Client: Here is my target, an exosome subunit from Pyrobaculum: MRCRYVEISVIIHATESLERVLEALRNFFGPLPIVVEVYEGHHGNPIYLATSYVEDCDGLLDKLCAAFSREVPASRGEGEGLYYLRLDKQALARGQVRAVDHDDVVRLKIRTKGDLCTG

And here is the starting minibinder: MNYDYMTLYMSKNLKASDSDSDSELMEKIMQMDHEELRRFYKILSRRGLKYARRFFGKQLKRVLRR

Co-folded model of the target and the binder:
Amino acid sequence: MRCRYVEISVIIHATESLERVLEALRNFFGPLPIVVEVYEGHHGNPIYLATSYVEDCDGLLDKLCAAFSREVPASRGEGEGLYYLRLDKQALARGQVRAVDHDDVVRLKIRTKGDLCTG
Amino acid sequence: MNYDYMTLYMSKNLKASDSDSDSELMEKIMQMDHEELRRFYKILSRRGLKYARRFFGKQLKRVLRR
């Protein structure tokens, strides 16, 4: 087993469709248990934090590697096999996977044995 | 009402002692099987083990009895 876990998180603002973002996550990541927490923003507007945590995730790594032609632009974290990837939320809602470095993102924390992509 | 069986909605202010805000969440937790509970417990544990234990309250025994 190459993939130990993937932690998924996304902040969803009141001006966005919560259901559309959750659907986008499931279209790419497959069936997911998702916890949605509701917080109060600066003006009393709701802010949603959607999180998931998956194990047995070799298939997900293969899918990510294929989507980025095996050149996944993930940042390397401290320790062995720790990677961070930020996916454009708007692109994902359209069914497209695009790595970005701004803050309107789906965040992935990926823990592996060895390299993120093999082959 | 169309609930997604794989989605758990919660308020940050939700506490085990809050009567009306607990009922829908508790009913959903009560209907989960062991594997579903375990998966959600793992998600919440990423925030902290203390947080996950507080969230499940009395239902924690169902998660940990394995």
């Amino acid at each position: 087993m190459r993939c130990r876990y993937v932690e998924i998180s996304v902040i969803i603002h009141a001006t966005e469709s919560l259901e559309r973002v959750l659907e986008a996550l499931r279209n790419f990541f497959g069936p997911l248990p998702i916890v949605v927490e509701v917080y109060e923003g600066h003006h009393g507007n709701p802010i949603y934090l959607a999180t998931s945590y998956v194990e047995d995730c070799d298939g997900l790594l293969d899918k990510l590697c294929a989507a980025f032609s095996r050149e996944v632009p993930a940042s390397r974290g401290e320790g062995e096999g720790l990677y961070y990837l930020r996916l454009d939320k708007q692109a994902l809602a359209r069914g497209q996977v695009r790595a970005v470095d701004h803050d309107d993102v789906v965040r992935l924390k990926i823990r592996t044995k060895g390299d993120l992509c093999t082959g | 009402m169309n609930y997604d069986y794989m989605t758990l909605y919660m308020s940050k202010n939700l506490k085990a002692s809050d009567s009306d805000s607990d009922s829908e969440l508790m009913e959903k937790i009560m209907q989960m099987d062991h594997e579903e509970l375990r998966r959600f417990y793992k998600i919440l544990s990423r925030r902290g083990l203390k947080y996950a234990r507080r969230f499940f309250g009395k239902q924690l025994k169902r998660v940990l009895r394995r």

Where do they meet?

Consultant: Along a target strand running from I34 to E40. A binder strand pairs with it through backbone hydrogen bonds, while the binder's second helix covers target P33, V35 and Y53 and reaches the acidic E7, E37 and E55. All structures and binding effects here are computed predictions, not measurements. Each variant mutates the binder and is compared with the parent, the best design so far.

Client: Does S11A/K12R help or hurt?

Consultant: It hurts, by prediction. In the parent, S11 on the binder strand only grazes target V38, while K12, in the following loop, makes a backbone bond to V38 and lies against target Y39. Arginine preserves the charge, yet the variant has no reliable pose, and either mutation could be responsible.

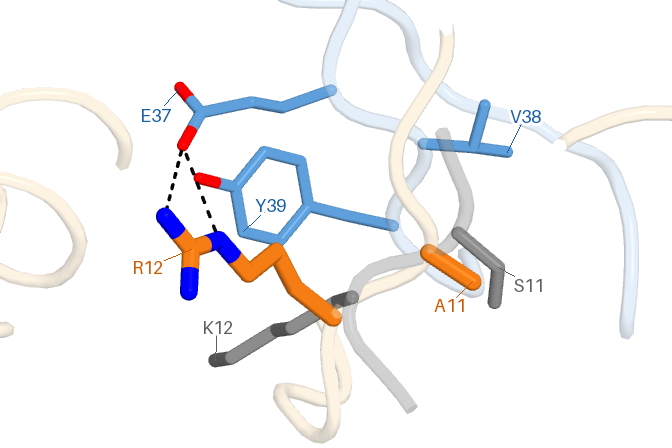
S11A/K12R near target E37, V38 and Y39, with old side chains gray, new ones orange and target residues blue. The close-ups each come from a single predicted structure, whose polar contacts are dashed; the description keeps to bonds found in a majority of the models.

Client: L8K: keep or toss, binding-wise?

Consultant: Toss; predicted binding worsens. Binder L8 sits mid-strand, its backbone bonded to target I34 and V36. Lysine could make the same bonds, but no dependable pose emerges, which suggests the side chain matters too.

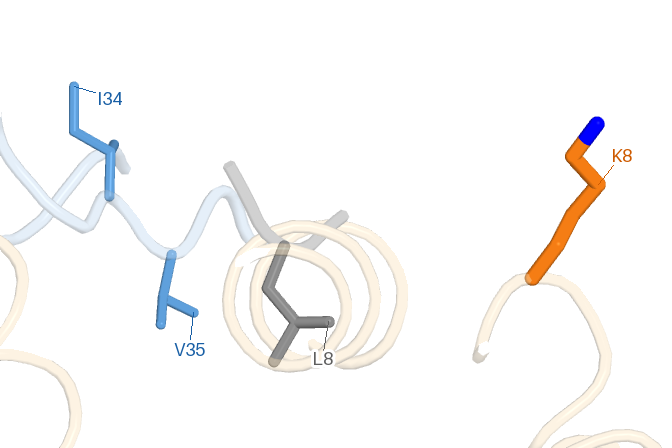
L8K overlaid on the parent's pose, beside target I34 and V35.

Client: Does L8W improve binding to the target?

Consultant: No, it is predicted to make binding worse. Tryptophan is hydrophobic but much bulkier than leucine, and the pairing with target I34 and V36 becomes uncertain. I infer that position 8 needs the right size as well as nonpolar character.

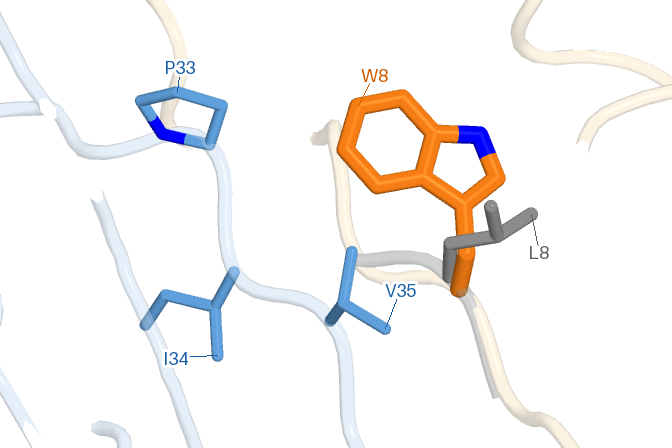
L8W beside target P33, I34 and V35.

Client: Does M6L/M10I help or hurt?

Consultant: It is expected to hurt. Binder M6, just before the strand, rests on target L32 and P33 and bonds through its backbone to R26 and I34. Binder M10 touches target V35 and E37, with backbone bonds to V36 and V38. Both replacements are branched and less flexible, but without a trustworthy pose I can't apportion the loss.

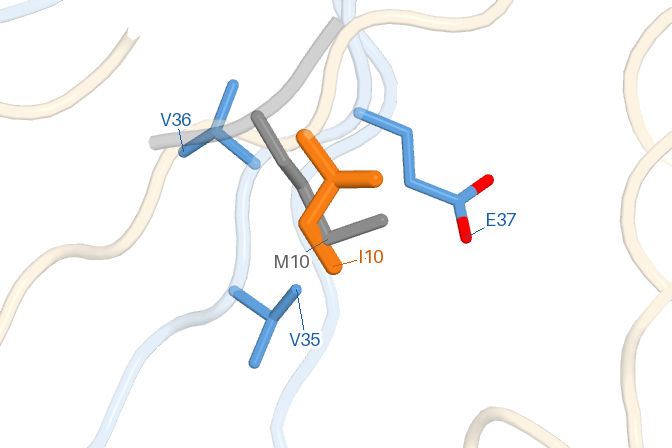
M10I beside target V35, V36 and E37.

Client: Keep or toss M6F/S11T?

Consultant: Toss; modelled binding worsens. A rigid ring replaces the methionine on target L32 and P33, and a branched residue replaces the serine near target V38. The ring may fit poorly, though the variant's placement is too uncertain to tell.

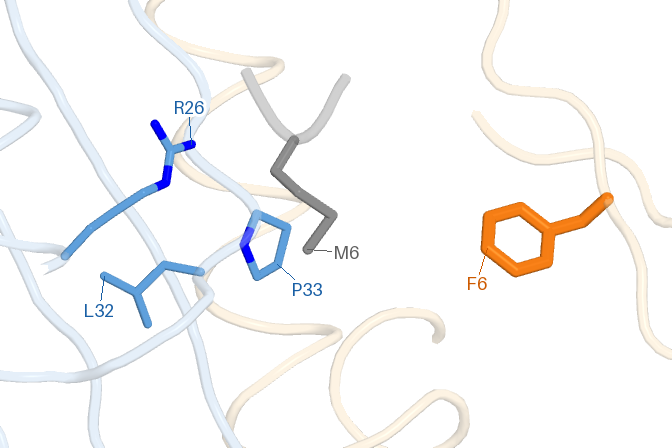
M6F overlaid on the parent's pose, near target R26, L32 and P33.

Client: Does L8K/S11A improve binding?

Consultant: No, the prediction is worse, again with no settled pose. Lysine at the pairing with target I34 and V36 is already unfavorable alone, and trimming the serine near target V38 doesn't rescue it.

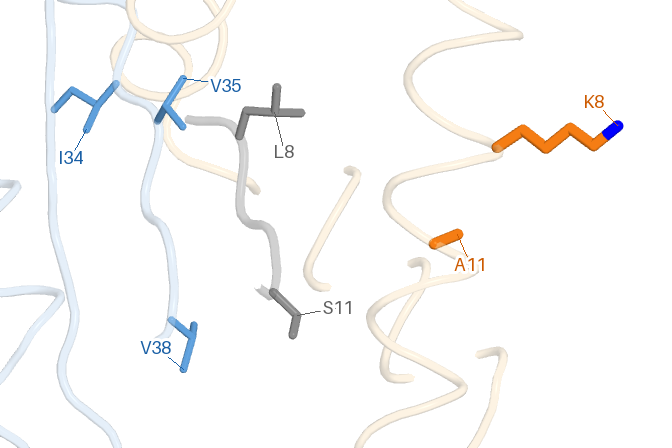
L8K/S11A overlaid on the parent's pose, near target I34, V35 and V38.

Client: Does I43M/R47Y help or hurt?

Consultant: It hurts in the model. Both sit on the binder's second helix, where I43 nestles among target P33, V35, T51, S52 and Y53, and R47 forms a salt bridge with target E37. Methionine changes the shape and tyrosine removes the charge. Either could explain why the docking becomes doubtful.

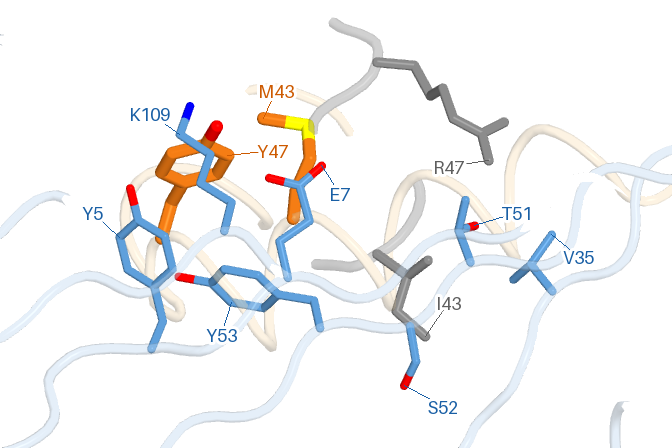
I43M/R47Y overlaid on the parent's pose, near target E7, V35, T51 and Y53.

Client: L8D/R39L: keep or toss?

Consultant: Toss; computed binding worsens, with no clear pose. Aspartate is charged and a poor strand former, so it probably suits the pairing with target I34 and V36 badly. Binder R39, a helix residue leaning on target P33, changes too and may contribute.

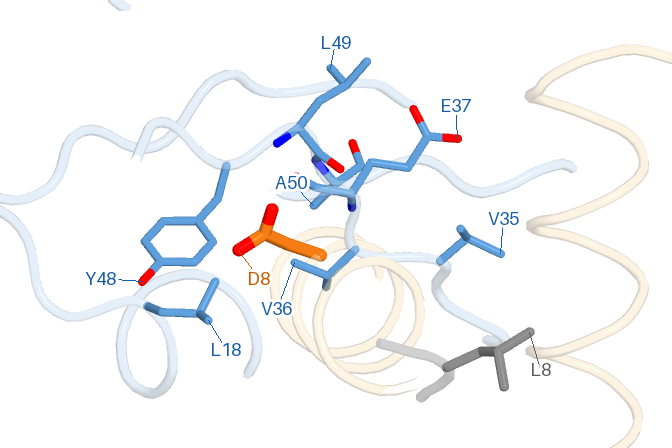
L8D overlaid on the parent's pose, near target V35, V36 and E37.

Client: Does S11I/K42S improve binding?

Consultant: No, it should make binding worse, as predicted here. Binder K42, on the second helix, lies against target Y53 and forms a salt bridge with E55. Serine has neither the reach nor the charge for that. But isoleucine also adds bulk near target V38, and no firm pose is available to separate the effects.

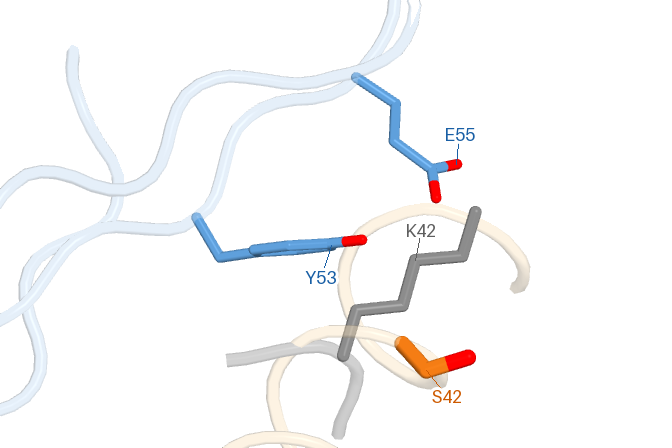
K42S beside target Y53 and E55.

Client: Does I43Y/R46Q help or hurt?

Consultant: It is predicted to hurt. Binder R46 hydrogen-bonds to target Y5, touches Y53 and forms a salt bridge with E7, despite the nearby positive K109. Glutamine gives up that bridge, while tyrosine may crowd the patch binder I43 fills. Both explanations are tentative, since the pose is unresolved.

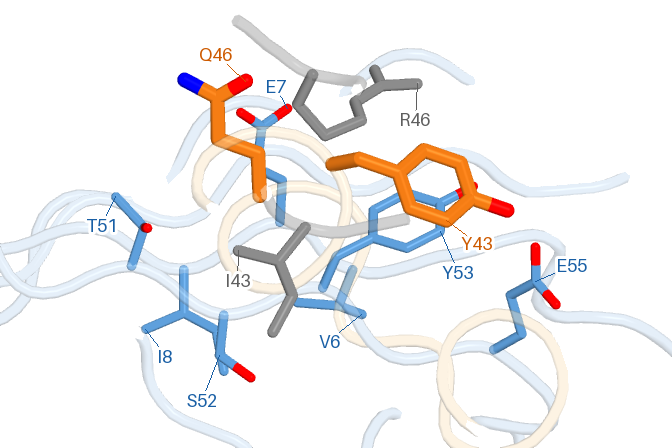
I43Y/R46Q overlaid on the parent's pose, near target E7, T51, Y53 and E55.

Client: Keep or toss S11P/K12M?

Consultant: Keep; predicted binding improves, so this becomes the parent. Proline still only brushes target V38. Methionine lies across target E37, V38 and Y39, although the lysine's backbone bond to V38 drops out. Elsewhere, binder L49 meets target E37 as binder Y51 loses its hydrogen bond there. Broader packing or a stiffer strand end might explain the gain, but neither mutation is isolated.

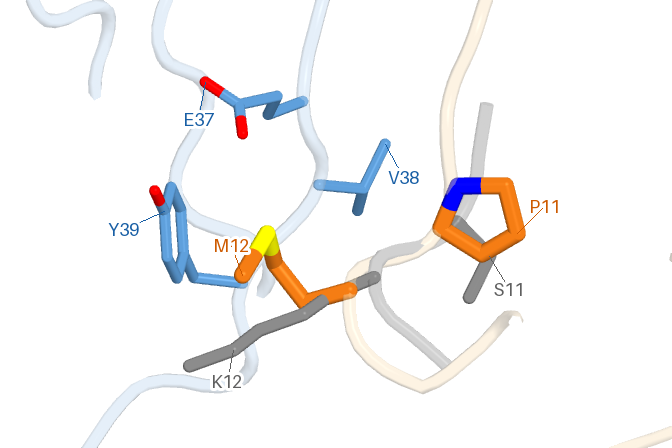
S11P/K12M beside target E37, V38 and Y39.

Client: Does M6D/R46M improve binding?

Consultant: No, modelled binding is worse, and the pose shifts. Aspartate retains the backbone bonds to target R26 and I34. Methionine at 46 touches target Y53 and E55 but loses the hydrogen bond to Y5 and the salt bridge to E7. Those losses are a plausible cause, though the new charge at 6 could matter too.

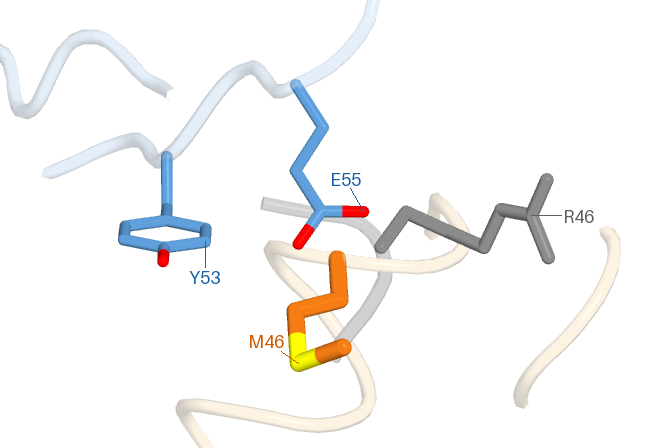
R46M near target Y53 and E55, with the parent overlaid on the new pose.

Client: Does M10I alone help or hurt?

Consultant: It helps, by prediction, and joins the parent. Isoleucine keeps the backbone bonds to target V36 and V38 while giving up methionine's packing on V35 and E37. The contacts don't explain a gain, but isoleucine's preference for strands might. Its earlier loss came alongside M6L and in a different parent.

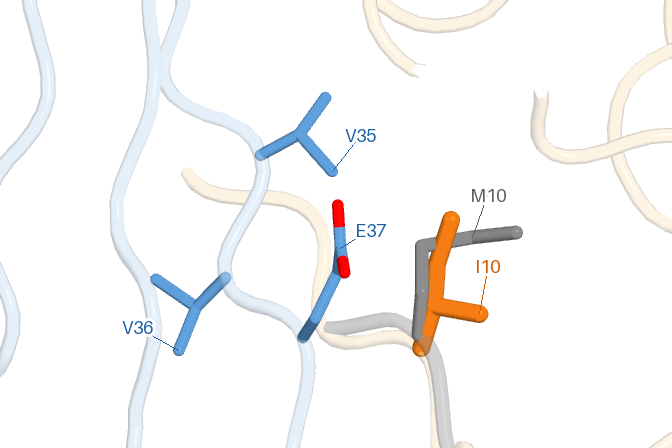
M10I beside target V35, V36 and E37.

Client: T7I: keep or toss?

Consultant: Toss; predicted binding worsens sharply. Binder T7, on the strand, hydrogen-bonds to target R26 and touches V36. Isoleucine trades both for contact with target L22. Since both residues favor strands, the missing hydroxyl is the likely problem.

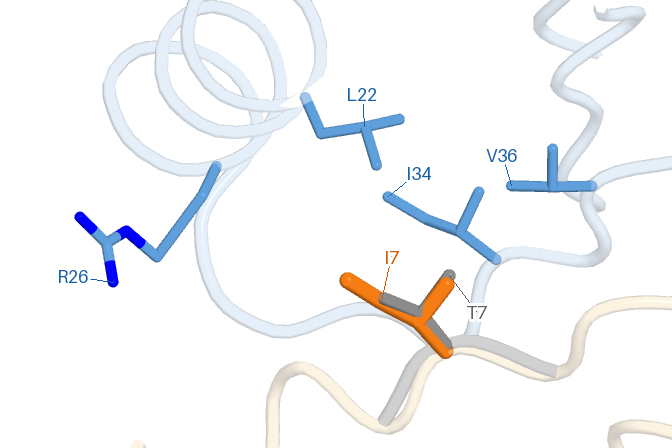
T7I among target L22, R26, I34 and V36.

Client: Does T7V/I10V improve binding?

Consultant: No, binding is expected to be far worse, and no convincing pose appears. Valine matches threonine's shape but lacks the hydroxyl, which again points to the bond with target R26. Shortening binder I10, paired with target V36 and V38, may add to the loss.

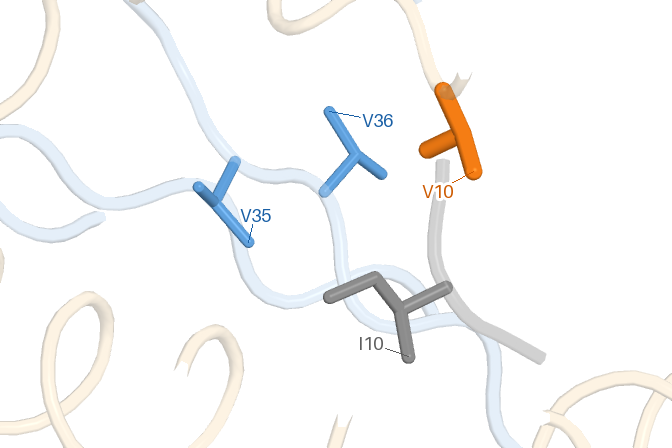
I10V overlaid on the parent's pose, beside target V35 and V36.

Client: Does M1Q/F55L help or hurt?

Consultant: It helps in the prediction, and both are carried forward. Neither position, at the binder's N-terminus or in its third helix, contacts the target steadily before or after. However, binder Y3 now rests on target R26 and P31, and binder M6 on P33, while binder K42 packs less against target E55. The benefit seems indirect, and I can't assign it to one mutation.

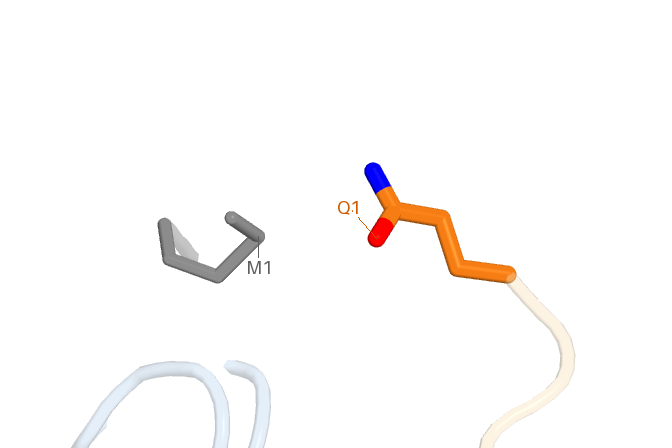
M1Q with the parent overlaid on the new pose and no target residue close enough to draw.

Client: Keep or toss A16I/S45A?

Consultant: Toss; computed binding is much worse. Neither binder residue has a steady target contact in the parent. In the variant, loop residue I16 touches target Y39 and I47 and makes a backbone bond to E40, while helix residue A45 touches target Y53. These contacts belong to a different pose, so they aren't simply additions to the old interface.

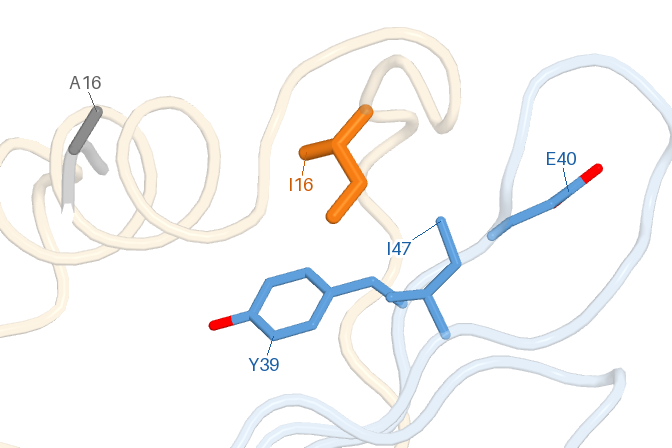
A16I near target Y39, E40 and I47, with the parent overlaid on the new pose.

Client: Does R53A improve binding?

Consultant: No, it makes predicted binding far worse, leaving no credible pose. Binder R53, in the third helix, has no lasting target contact, so the interface doesn't explain this. It may support the binder's own fold.

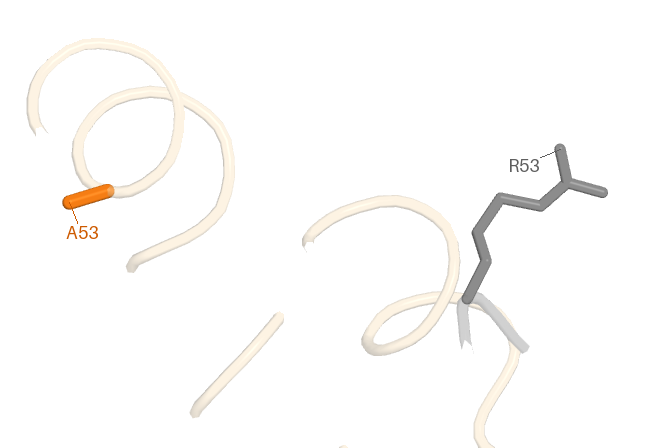
R53A overlaid on the parent's pose, with no target residue close enough to draw.

Client: Does Y5P/K61E help or hurt?

Consultant: It hurts, according to the model. Binder positions 5, in the opening loop, and 61, in the third helix, stay clear of steady target contact. Binder D4 gains a salt bridge with target R26, but binder Y3 leaves target R26 and P31, and binder K42 leaves target Y53. Proline may reshape the loop, though the charge reversal could also contribute.

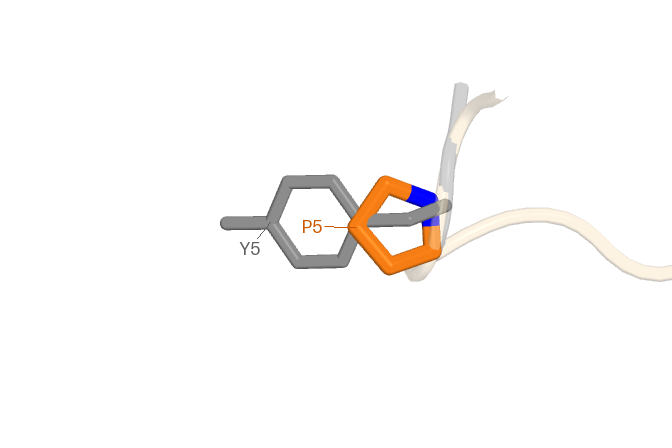
Y5P, with no target residue close enough to draw.

Client: Which design comes out best overall?

Consultant: The one carrying M1Q/M10I/S11P/K12M/F55L. It is predicted to bind far better than the start, with a confidently modelled interface in which binder M12 also makes the backbone bond to target V38.

Its sequence is: QNYDYMTLYIPMNLKASDSDSDSELMEKIMQMDHEELRRFYKILSRRGLKYARRLFGKQLKRVLRR

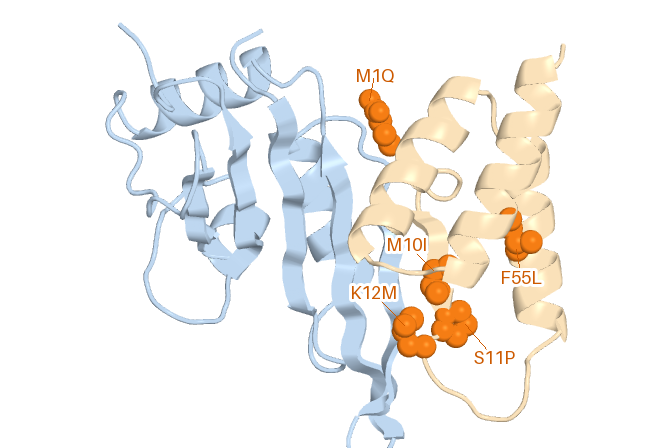
The final complex, with the target pale blue, the binder pale orange and side chains that differ from the start as orange spheres.

Client: So what does this target want from a binder?

Consultant: The predictions favor a strand paired with target I34, V36 and V38. On the binder, that goes with methionine at 6, threonine at 7 to bond with target R26, leucine at 8, isoleucine at 10, and proline and methionine together at 11 and 12.

They also favor a helix that sets binder F40, I43 and L44 on the hydrophobic patch around target V35, with positive K42, R46 and R47 meeting target E55, E7 and E37, respectively. Support there is less direct, because the helix contacts change only in paired mutations.

They disfavor losing the hydroxyl at binder position 7, putting charge or a large ring at 8, and removing the helix's salt bridges. Even residues without target contacts need care, as binder R53 shows.